# Fitting an antibody to a lipoyl-binding domain

How does an antibody grip a surface where acidic side chains sit right beside greasy ones? Covering the greasy patches is favorable, but covering a carboxylate is costly unless a polar partner replaces its water. That is the problem posed by this site on the lipoyl-binding domain of the glycine cleavage system H-like protein from Chlamydia trachomatis serovar D.

Target: IVKLGLSSQMREHLGNILHIDLPSLGAFIKEGEKLCILESSKSAIEVLSPVSGEVLEVNTALEDDILPVNNATESEGWFVVLQ

Starting antibody Fv: VH: EVQLVESGGGLVQPGGSLRLSCAASGFTFSDYYMNWVRQAPGKGLEWVGEIYIKKKRYTTHYAESVKGRFTISRDDSKNSLYLQMNSLKTEDTAVYYCARDEIEVFGNLRTKHGFDPWGQGTTVTVSS VL: DIVMTQTPLSLSVTPGQPASISCKSSQSRRASSIRKYLNWVLQKPGQSPQRLIYEWKNRSSGVPDRFSGSGSGTDFTLKISRVEAEDVGVYYCMQEYTPPTFGQGTKLEIK

Predicted complex (target, then binder):
Amino acid sequence: IVKLGLSSQMREHLGNILHIDLPSLGAFIKEGEKLCILESSKSAIEVLSPVSGEVLEVNTALEDDILPVNNATESEGWFVVLQ
Amino acid sequence: EVQLVESGGGLVQPGGSLRLSCAASGFTFSDYYMNWVRQAPGKGLEWVGEIYIKKKRYTTHYAESVKGRFTISRDDSKNSLYLQMNSLKTEDTAVYYCARDEIEVFGNLRTKHGFDPWGQGTTVTVSS
Amino acid sequence: DIVMTQTPLSLSVTPGQPASISCKSSQSRRASSIRKYLNWVLQKPGQSPQRLIYEWKNRSSGVPDRFSGSGSGTDFTLKISRVEAEDVGVYYCMQEYTPPTFGQGTKLEIK
């Protein structure tokens, strides 16, 4: 079981994040494939999964409020839990 | 100068096989995902498949129309991309282009800006 | 698969006049993310394709500023403000949000 999100270093590299497209609950994600998509003011950025797994949890609150991704990146700004 | 040159096209009978090559120059080939796109005579563009880089284990993906029959590979030491086509059908008749996926990768982050450049194409004709 | 539908499929334009090509994606969910993967490609007669526009609105290097891209929701538009003879060819929209798919193409001719 793995909880995934951005590191603070990666968030700083990308700048301010404006939106996230999260995967569907129960989807199977292969290592190296698109886990989710972030939108910054400059570009869309794909986040690739470091492991294979099934999506057990999705932080759906981020679709309504992106601030934790920017302000609490490594805590409340998590994206998904994989198995 | 960034350049892609395809070769290996020709005439082949249905059920036959053919191997296409794409020679890359002017950029660090091993850093880029690569694609094959085809265009049947008088028709539009159709994506055939892609191959990732070594760091992403050379993962490949294919259009449904060619899955199981076509295989994409690459040799980074030769700056070369390959398309092995087996069990060819008349509907595989087309000009085949290789194209570089213009991407940036930083750790597990990726951006995509479409295909640039495209090669000049090589013609495959599948007929009895 | 995301289907990209272009209109018109053929267009005849008097030199110096504007042209507009429409491209619609079949997927309305995640439309704001899909537009970030929307590209326009030109294939001039007898030539290989070349990228014109990436991320729905950004011109590739060397593309004249008479070309512009725009989009809202599932609808994307390529505009040429003043068509020139060198602009003839087939224009394709293409998405990379999922495995790539192309529109059917729009053939631009000089009237």
């Amino acid at each position: 079981i793995v909880k995934l999100g951005l590191s603070s270093q990666m968030r700083e590299h990308l700048g301010n994040i404006l939106h996230i497209d999260l995967p569907s609950l129960g989807a199977f994600i292969k290592e190296g494939e698109k886990l989710c998509i972030l939108e910054s003011s400059k570009s869309a950025i794909e986040v690739l999964s470091p492991v294979s797994g099934e999506v057990l949890e999705v932080n759906t609150a981020l679709e309504d409020d992106i601030l934790p991704v920017n302000n609490a990146t490594e805590s409340e700004g998590w994206f998904v839990v994989l198995q | 100068e960034v350049q892609l040159v395809e070769s290996g096209g020709g005439l082949v009978q249905p059920g036959g096989s053919l191997r296409l090559s794409c020679a890359a120059s002017g950029f660090t080939f091993s850093d880029y995902y690569m694609n094959w796109v085809r265009q049947a005579p008088g028709k539009g563009l159709e994506w055939v498949g892609e191959i990732y880089i070594k760091k992403k284990r050379y993962t490949t993906h294919y259009a449904e129309s060619v899955k199981g029959r076509f295989t994409i590979s690459r040799d980074d030491s030769k700056n070369s991309l390959y398309l092995q086509m087996n069990s060819l059908k008349t509907e595989d008749t087309a000009v085949y282009y290789c194209a570089r996926d213009e991407i940036e990768v930083f750790g597990n982050l990726r951006t995509k800006h479409g295909f640039d450049p495209w090669g000049q194409g090589t013609t495959v004709t599948v007929s009895s | 698969d995301i289907v990209m539908t272009q209109t018109p499929l053929s267009l005849s334009v008097t030199p110096g006049q504007p042209a507009s090509i429409s491209c619609k994606s079949s997927q309305s969910r995640r439309a704001s993310s899909i537009r970030k993967y929307l590209n326009w490609v030109l294939q001039k007669p007898g030539q290989s394709p070349q990228r014109l526009i990436y991320e729905w609105k950004n011109r590739s290097s060397g593309v004249p500023d008479r070309f512009s891209g725009s989009g809202s929701g599932t609808d994307f538009t390529l505009k040429i403000s003043r068509v020139e003879a060198e602009d003839v060819g087939v224009y394709y929209c293409m998405q990379e949000y999922t495995p790539p798919t192309f529109g059917q193409g729009t053939k631009l001719e000089i009237k």

Every structure and binding outcome here comes from computation, and none from measurement. The prefixes H: and L: mark the antibody's heavy and light chains, target residues have no prefix, and numbering runs sequentially along each chain. Each variant is built on, and compared with, the working design, meaning the best so far.

## The Glu46 strand and its flanks

In CDR-L3, L:Tyr97 rests on Ile37 and makes a backbone hydrogen bond to Lys34. Would swapping in L:Y97K be an upgrade? No, it is a predicted downgrade. The lysine keeps the Ile37 contact and forms a salt bridge with Asp21, while H:Lys112 and L:Lys36 gain contacts. However, L:Arg30 and L:Ser33 lose their hydrogen bonds to the target, and those losses, with that of the ring, may outweigh the gains.

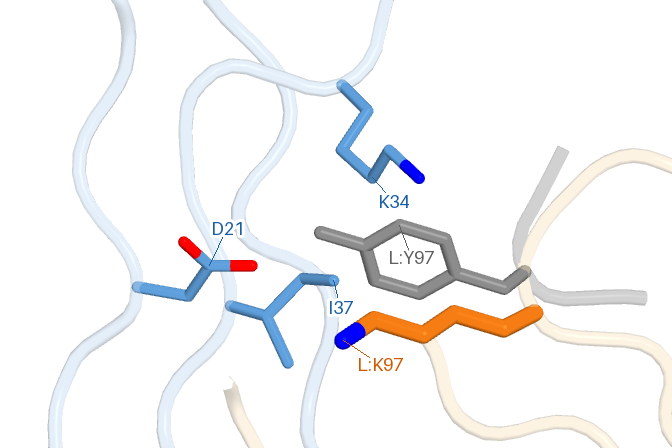
L:Y97K is shown with the old side chain in gray, the new one in orange, and target residues Asp21, Lys34 and Ile37 in blue. Each close-up shows one of several predicted models, with close polar atoms joined by dashes; the discussion ignores those that don't recur across predictions.

H:Lys112, in CDR-H3, lies against Glu46. Does H:K112P strengthen the antibody's hold? No, predicted binding gets far weaker, and no reliable bound structure emerges. Proline removes a positive charge beside an acid and restricts the backbone, which may distort the loop.

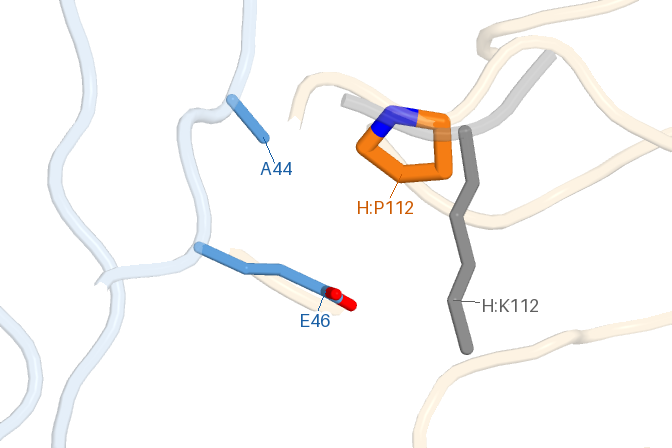
H:K112P is shown with target residues Ala44 and Glu46.

L:Lys36, in CDR-L1, touches Ala44. Is it true that with L:K36M the antibody binds less well than the working design? No, it is predicted to bind about as well, and the lysine stays. Methionine contacts Glu39 as well as Ala44, suggesting that a long side chain serves here with or without a charge.

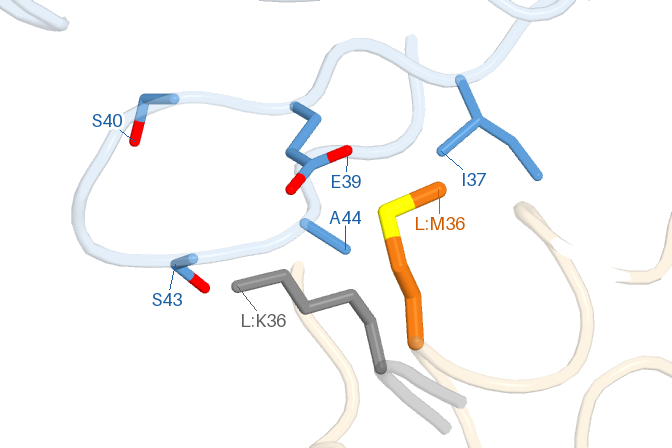
L:K36M is shown with target residues Ile37, Glu39, Ser40, Ser43 and Ala44.

H:Leu109 of CDR-H3 nestles among Met10, Leu14, Ile45 and Val47. Does H:L109W reduce affinity? Yes, computed affinity falls sharply, and the complex cannot be modelled with confidence. This hydrophobic pocket between helix and strand probably has room for leucine but not for a broad, rigid indole.

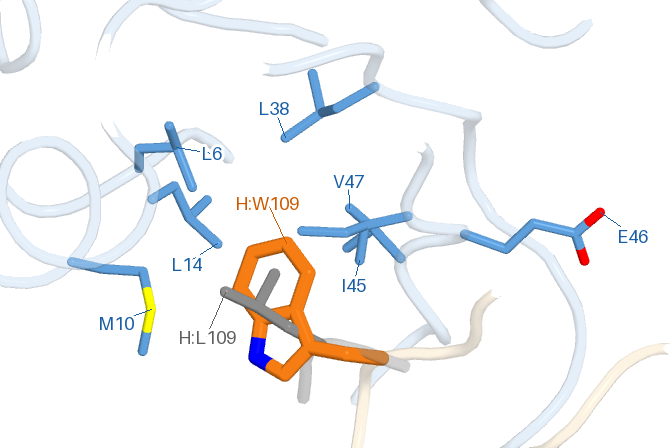
H:L109W is shown with target residues including Met10, Leu14, Ile45 and Val47.

Next along the loop, H:Arg110 pairs its backbone with that of Glu46, while its side chain forms a salt bridge with that acid and lies across it and Leu48. What would you anticipate from H:R110H? The prediction is a steep decline, with no trustworthy pose. Histidine is shorter and mostly neutral, so it may give up arginine's interactions while offering nothing that suits the strand.

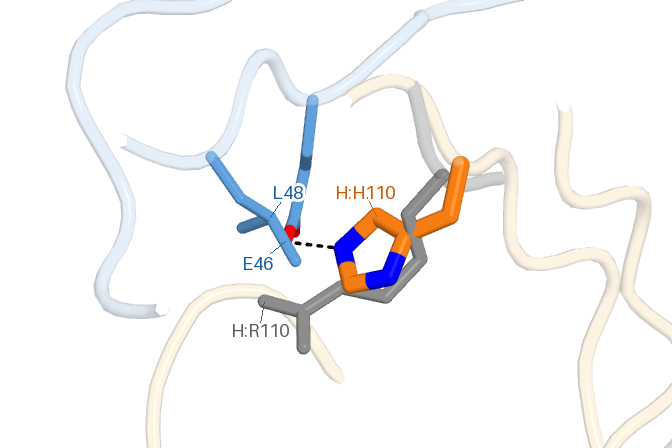
H:R110H is shown with target residues Glu46 and Leu48.

H:K112H replaces the CDR-H3 lysine that leans on Glu46. Is this variant affinity-enhancing, affinity-reducing or neutral? It is predicted to be affinity-reducing, though less so than proline. Its contacts are uncertain, but both results fit a preference for a flexible, positive side chain near Glu46.

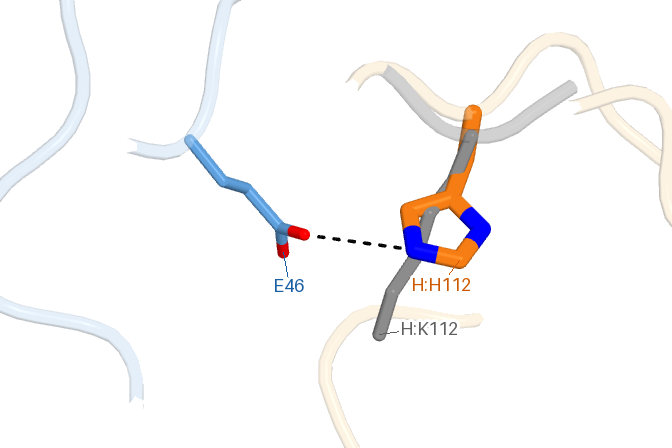
H:K112H is shown with target residue Glu46.

Suppose H:R110W puts tryptophan where the arginine spans Glu46 and Leu48. Would that be an upgrade? No, it is a large predicted downgrade, and the antibody has no dependable placement. The indole cannot form the salt bridge, and its bulk may obstruct the backbone pairing.

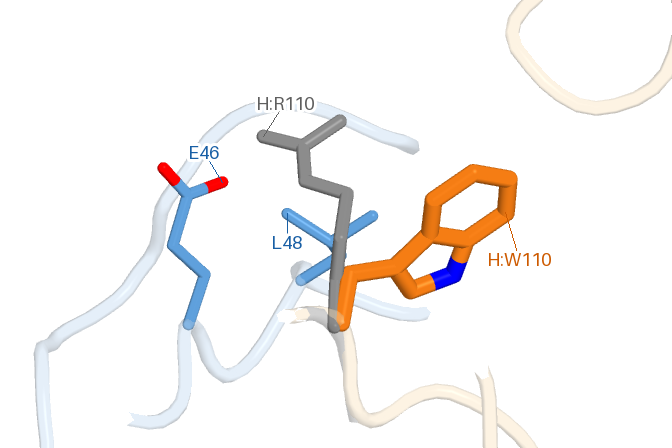
H:R110W is shown with target residues Glu46 and Leu48.

H:R110K keeps the positive charge that arginine presents to Glu46. Does it strengthen binding? No, modelled binding gets far weaker, again without a convincing structure. Charge alone appears insufficient, perhaps because lysine lacks the flat guanidinium group that lets arginine both pack and hydrogen-bond.

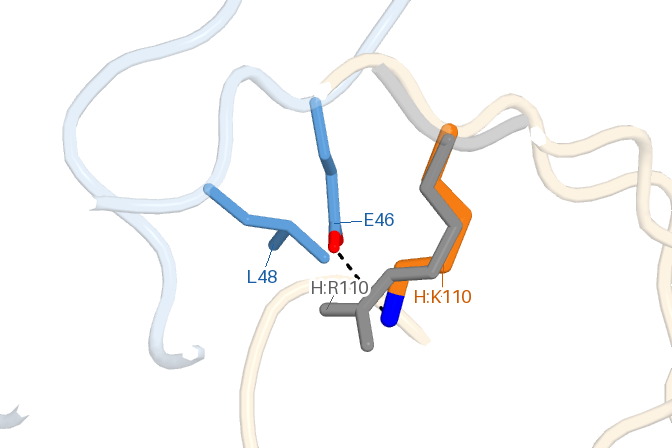
H:R110K is shown with target residues Glu46 and Leu48.

## The rims near Asp21 and Gly32

The working design is still the starting one, in which L:Arg30 of CDR-L1 hydrogen-bonds to the Leu22 backbone. Is it true that with L:R30H the antibody no longer binds as well? No, it is predicted to bind better, and the swap is carried forward. Histidine sits against Asp21 and hydrogen-bonds to it. A compact ring may supply a polar partner there with less loss of freedom than a long arginine.

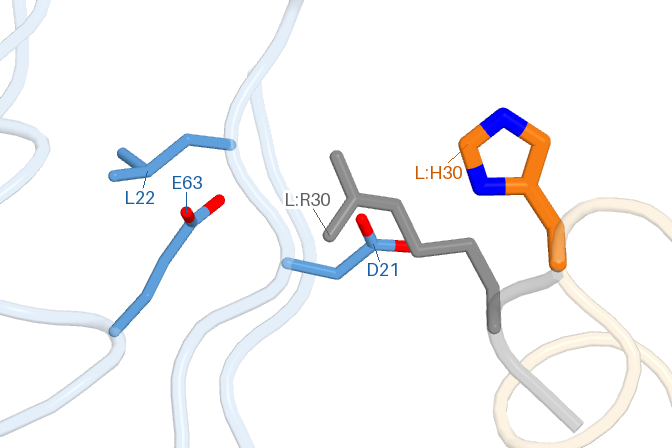
L:R30H is shown with target residues Asp21, Leu22 and Glu63.

In CDR-H2, H:Lys56 only grazes Leu48. Does H:K56F reduce affinity? No, predicted affinity increases, and phenylalanine joins the working design. Its ring covers Gly32 and Leu48, nonpolar surface that probably suits it better than it suits lysine. H:Tyr52 and H:His61 also gain hydrogen bonds to Glu33, which may help, while L:Glu55 stops packing against Ser43.

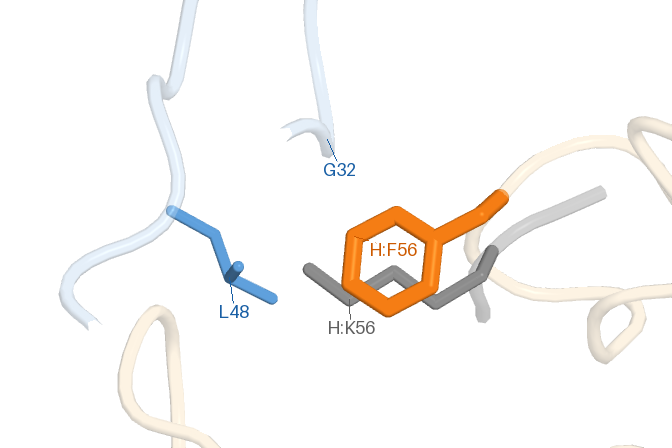
H:K56F is shown with target residues Gly32 and Leu48.

H:Tyr52, in the same loop, now leans on Glu33 and hydrogen-bonds to it. What would you expect from H:Y52K? Computed binding declines, so the tyrosine stays. Lysine makes a salt bridge with Glu33, but the ring's packing disappears, as does the bond from H:His61 to that acid. An ion pair competing with water may not repay those losses.

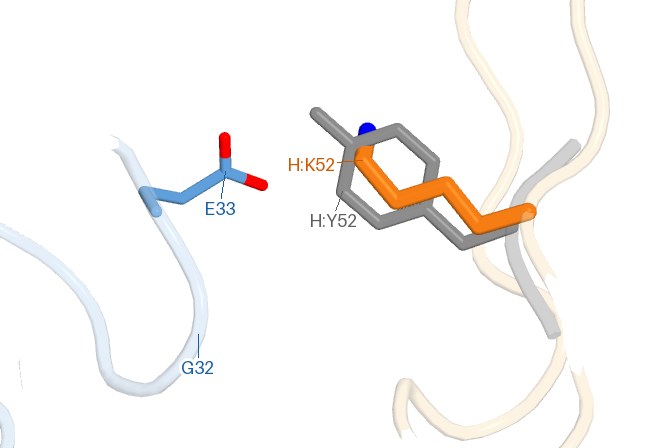
H:Y52K is shown with target residues Gly32 and Glu33.

L:Ser32 of CDR-L1 just brushes His19. Does L:S32A count as affinity-enhancing, affinity-reducing or neutral? The prediction is neutral, and serine is retained. Alanine makes no consistent target contact, so the hydroxyl seems to contribute little in this design.

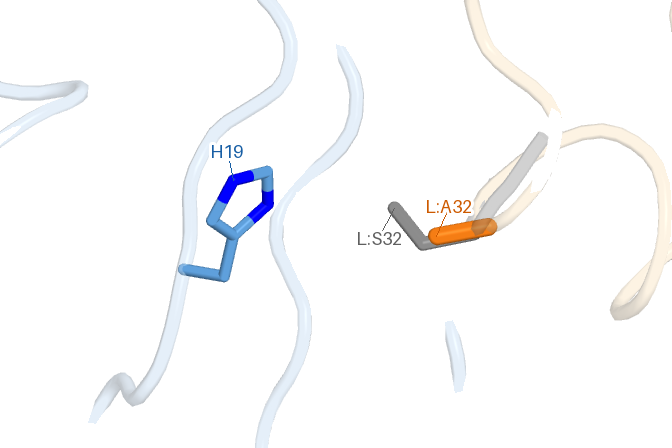
L:S32A is shown with target residue His19.

## The strand faces around Leu48 and Ile37

H:Arg110 still holds Glu46 by backbone and salt bridge, and still touches Leu48. Would H:R110V be an upgrade? Yes, it is a large predicted upgrade, and this variant becomes the working design. Valine gives up the salt bridge but keeps the backbone bond and the Leu48 contact. H:Tyr52 shifts from Glu33 to Leu48, where H:Asn108 no longer packs, H:Arg57 meets Glu31, and H:Thr59 hydrogen-bonds to the Gly32 backbone.

Small and beta-branched, valine probably favors the extended shape needed for strand pairing and leaves room for CDR-H2. Histidine, tryptophan and lysine would offer neither that shape nor arginine's particular fit, although those variants also lack L:R30H/H:K56F, so the comparison is imperfect.

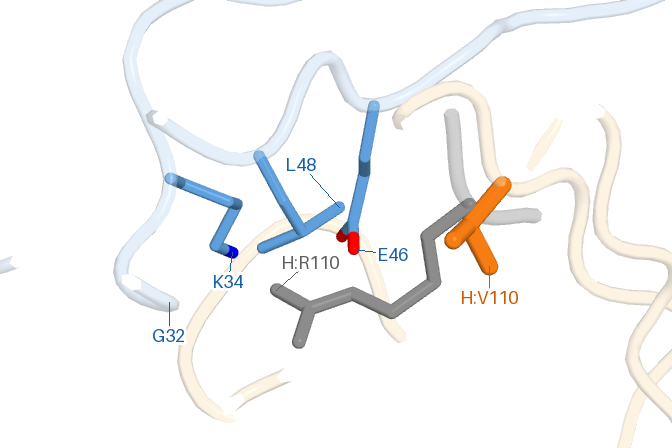
H:R110V is shown with target residues Gly32, Lys34, Glu46 and Leu48.

L:Ser33, in CDR-L1, hydrogen-bonds to Asp21. Does L:S33I strengthen the hold on the target? Yes, it strengthens modelled binding, and the swap is kept. Isoleucine trades that bond for packing against His19, Ile37 and Glu39. Covering this face probably outweighs the loss, especially as L:His30 already gives Asp21 a partner.

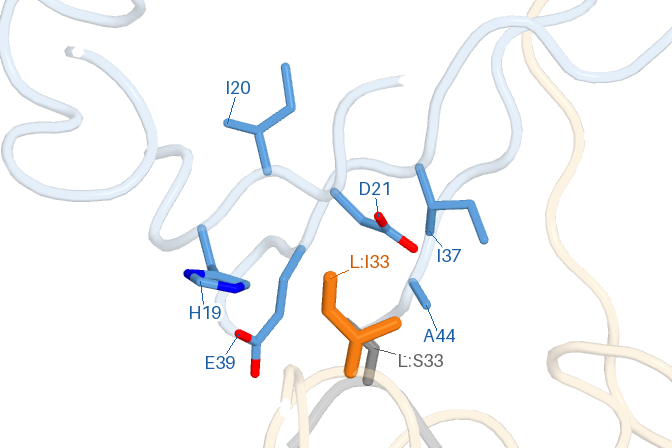
L:S33I is shown with target residues including His19, Asp21, Ile37 and Glu39.

H:Phe56 lies over Gly32 and Leu48. Is it true that with H:F56Y the antibody binds less well? No, predicted binding is about the same, and phenylalanine remains. Tyrosine covers the same residues, while H:Thr59 and H:His61 gain contacts with Glu33 that bring no clear benefit. The shared ring seems to be what matters.

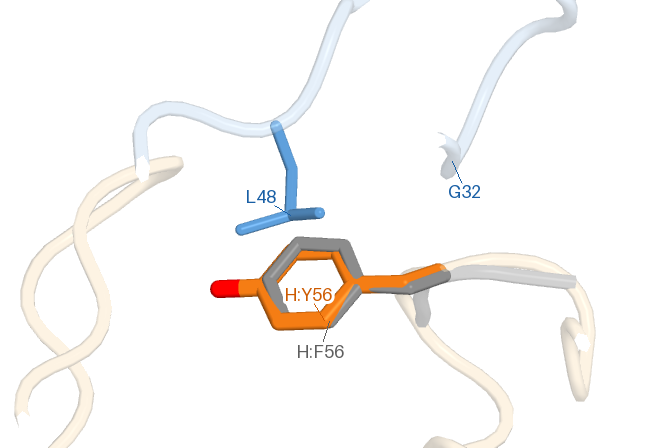
H:F56Y is shown with target residues Gly32 and Leu48.

## The interface as a whole

The best design carries H:K56F/H:R110V/L:R30H/L:S33I. It is predicted to bind far better than the starting antibody, and its interface is modelled with confidence.

Final antibody Fv: VH: EVQLVESGGGLVQPGGSLRLSCAASGFTFSDYYMNWVRQAPGKGLEWVGEIYIKKFRYTTHYAESVKGRFTISRDDSKNSLYLQMNSLKTEDTAVYYCARDEIEVFGNLVTKHGFDPWGQGTTVTVSS VL: DIVMTQTPLSLSVTPGQPASISCKSSQSRHASIIRKYLNWVLQKPGQSPQRLIYEWKNRSSGVPDRFSGSGSGTDFTLKISRVEAEDVGVYYCMQEYTPPTFGQGTKLEIK

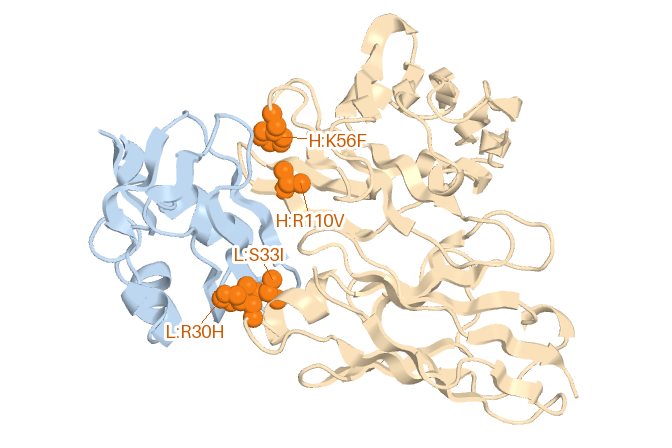
The whole final complex is shown with the target in pale blue, the antibody in pale orange, and the side chains that differ from the start as orange spheres.

What does this target want from a binder? The predictions favor a CDR-H3 that pairs its backbone with the target's strand, through H:Asn108 at Leu48 and H:Val110 at Glu46. Along that loop, they favor a moderately sized aliphatic residue, H:Leu109, in the hydrophobic pocket, a small branched one at H:110, and the flexible, positive H:Lys112 beside Glu46.

Around this core, they favor an aromatic ring at H:56 over Gly32 and Leu48, a branched hydrophobe at L:33 against Ile37, and a compact hydrogen-bonding partner for Asp21 at L:30. Positions L:32 and L:36 appear more forgiving, at least for the swaps tried.

The predictions argue against tryptophan in the pocket, histidine, tryptophan or lysine at H:110, and proline or histidine at H:112. They also disfavor trading H:Tyr52 or L:Tyr97 for lysine, even though each trade creates a salt bridge. Acidic as this site is, its predicted preference is for close fit and well-placed hydrogen bonds over added positive charge.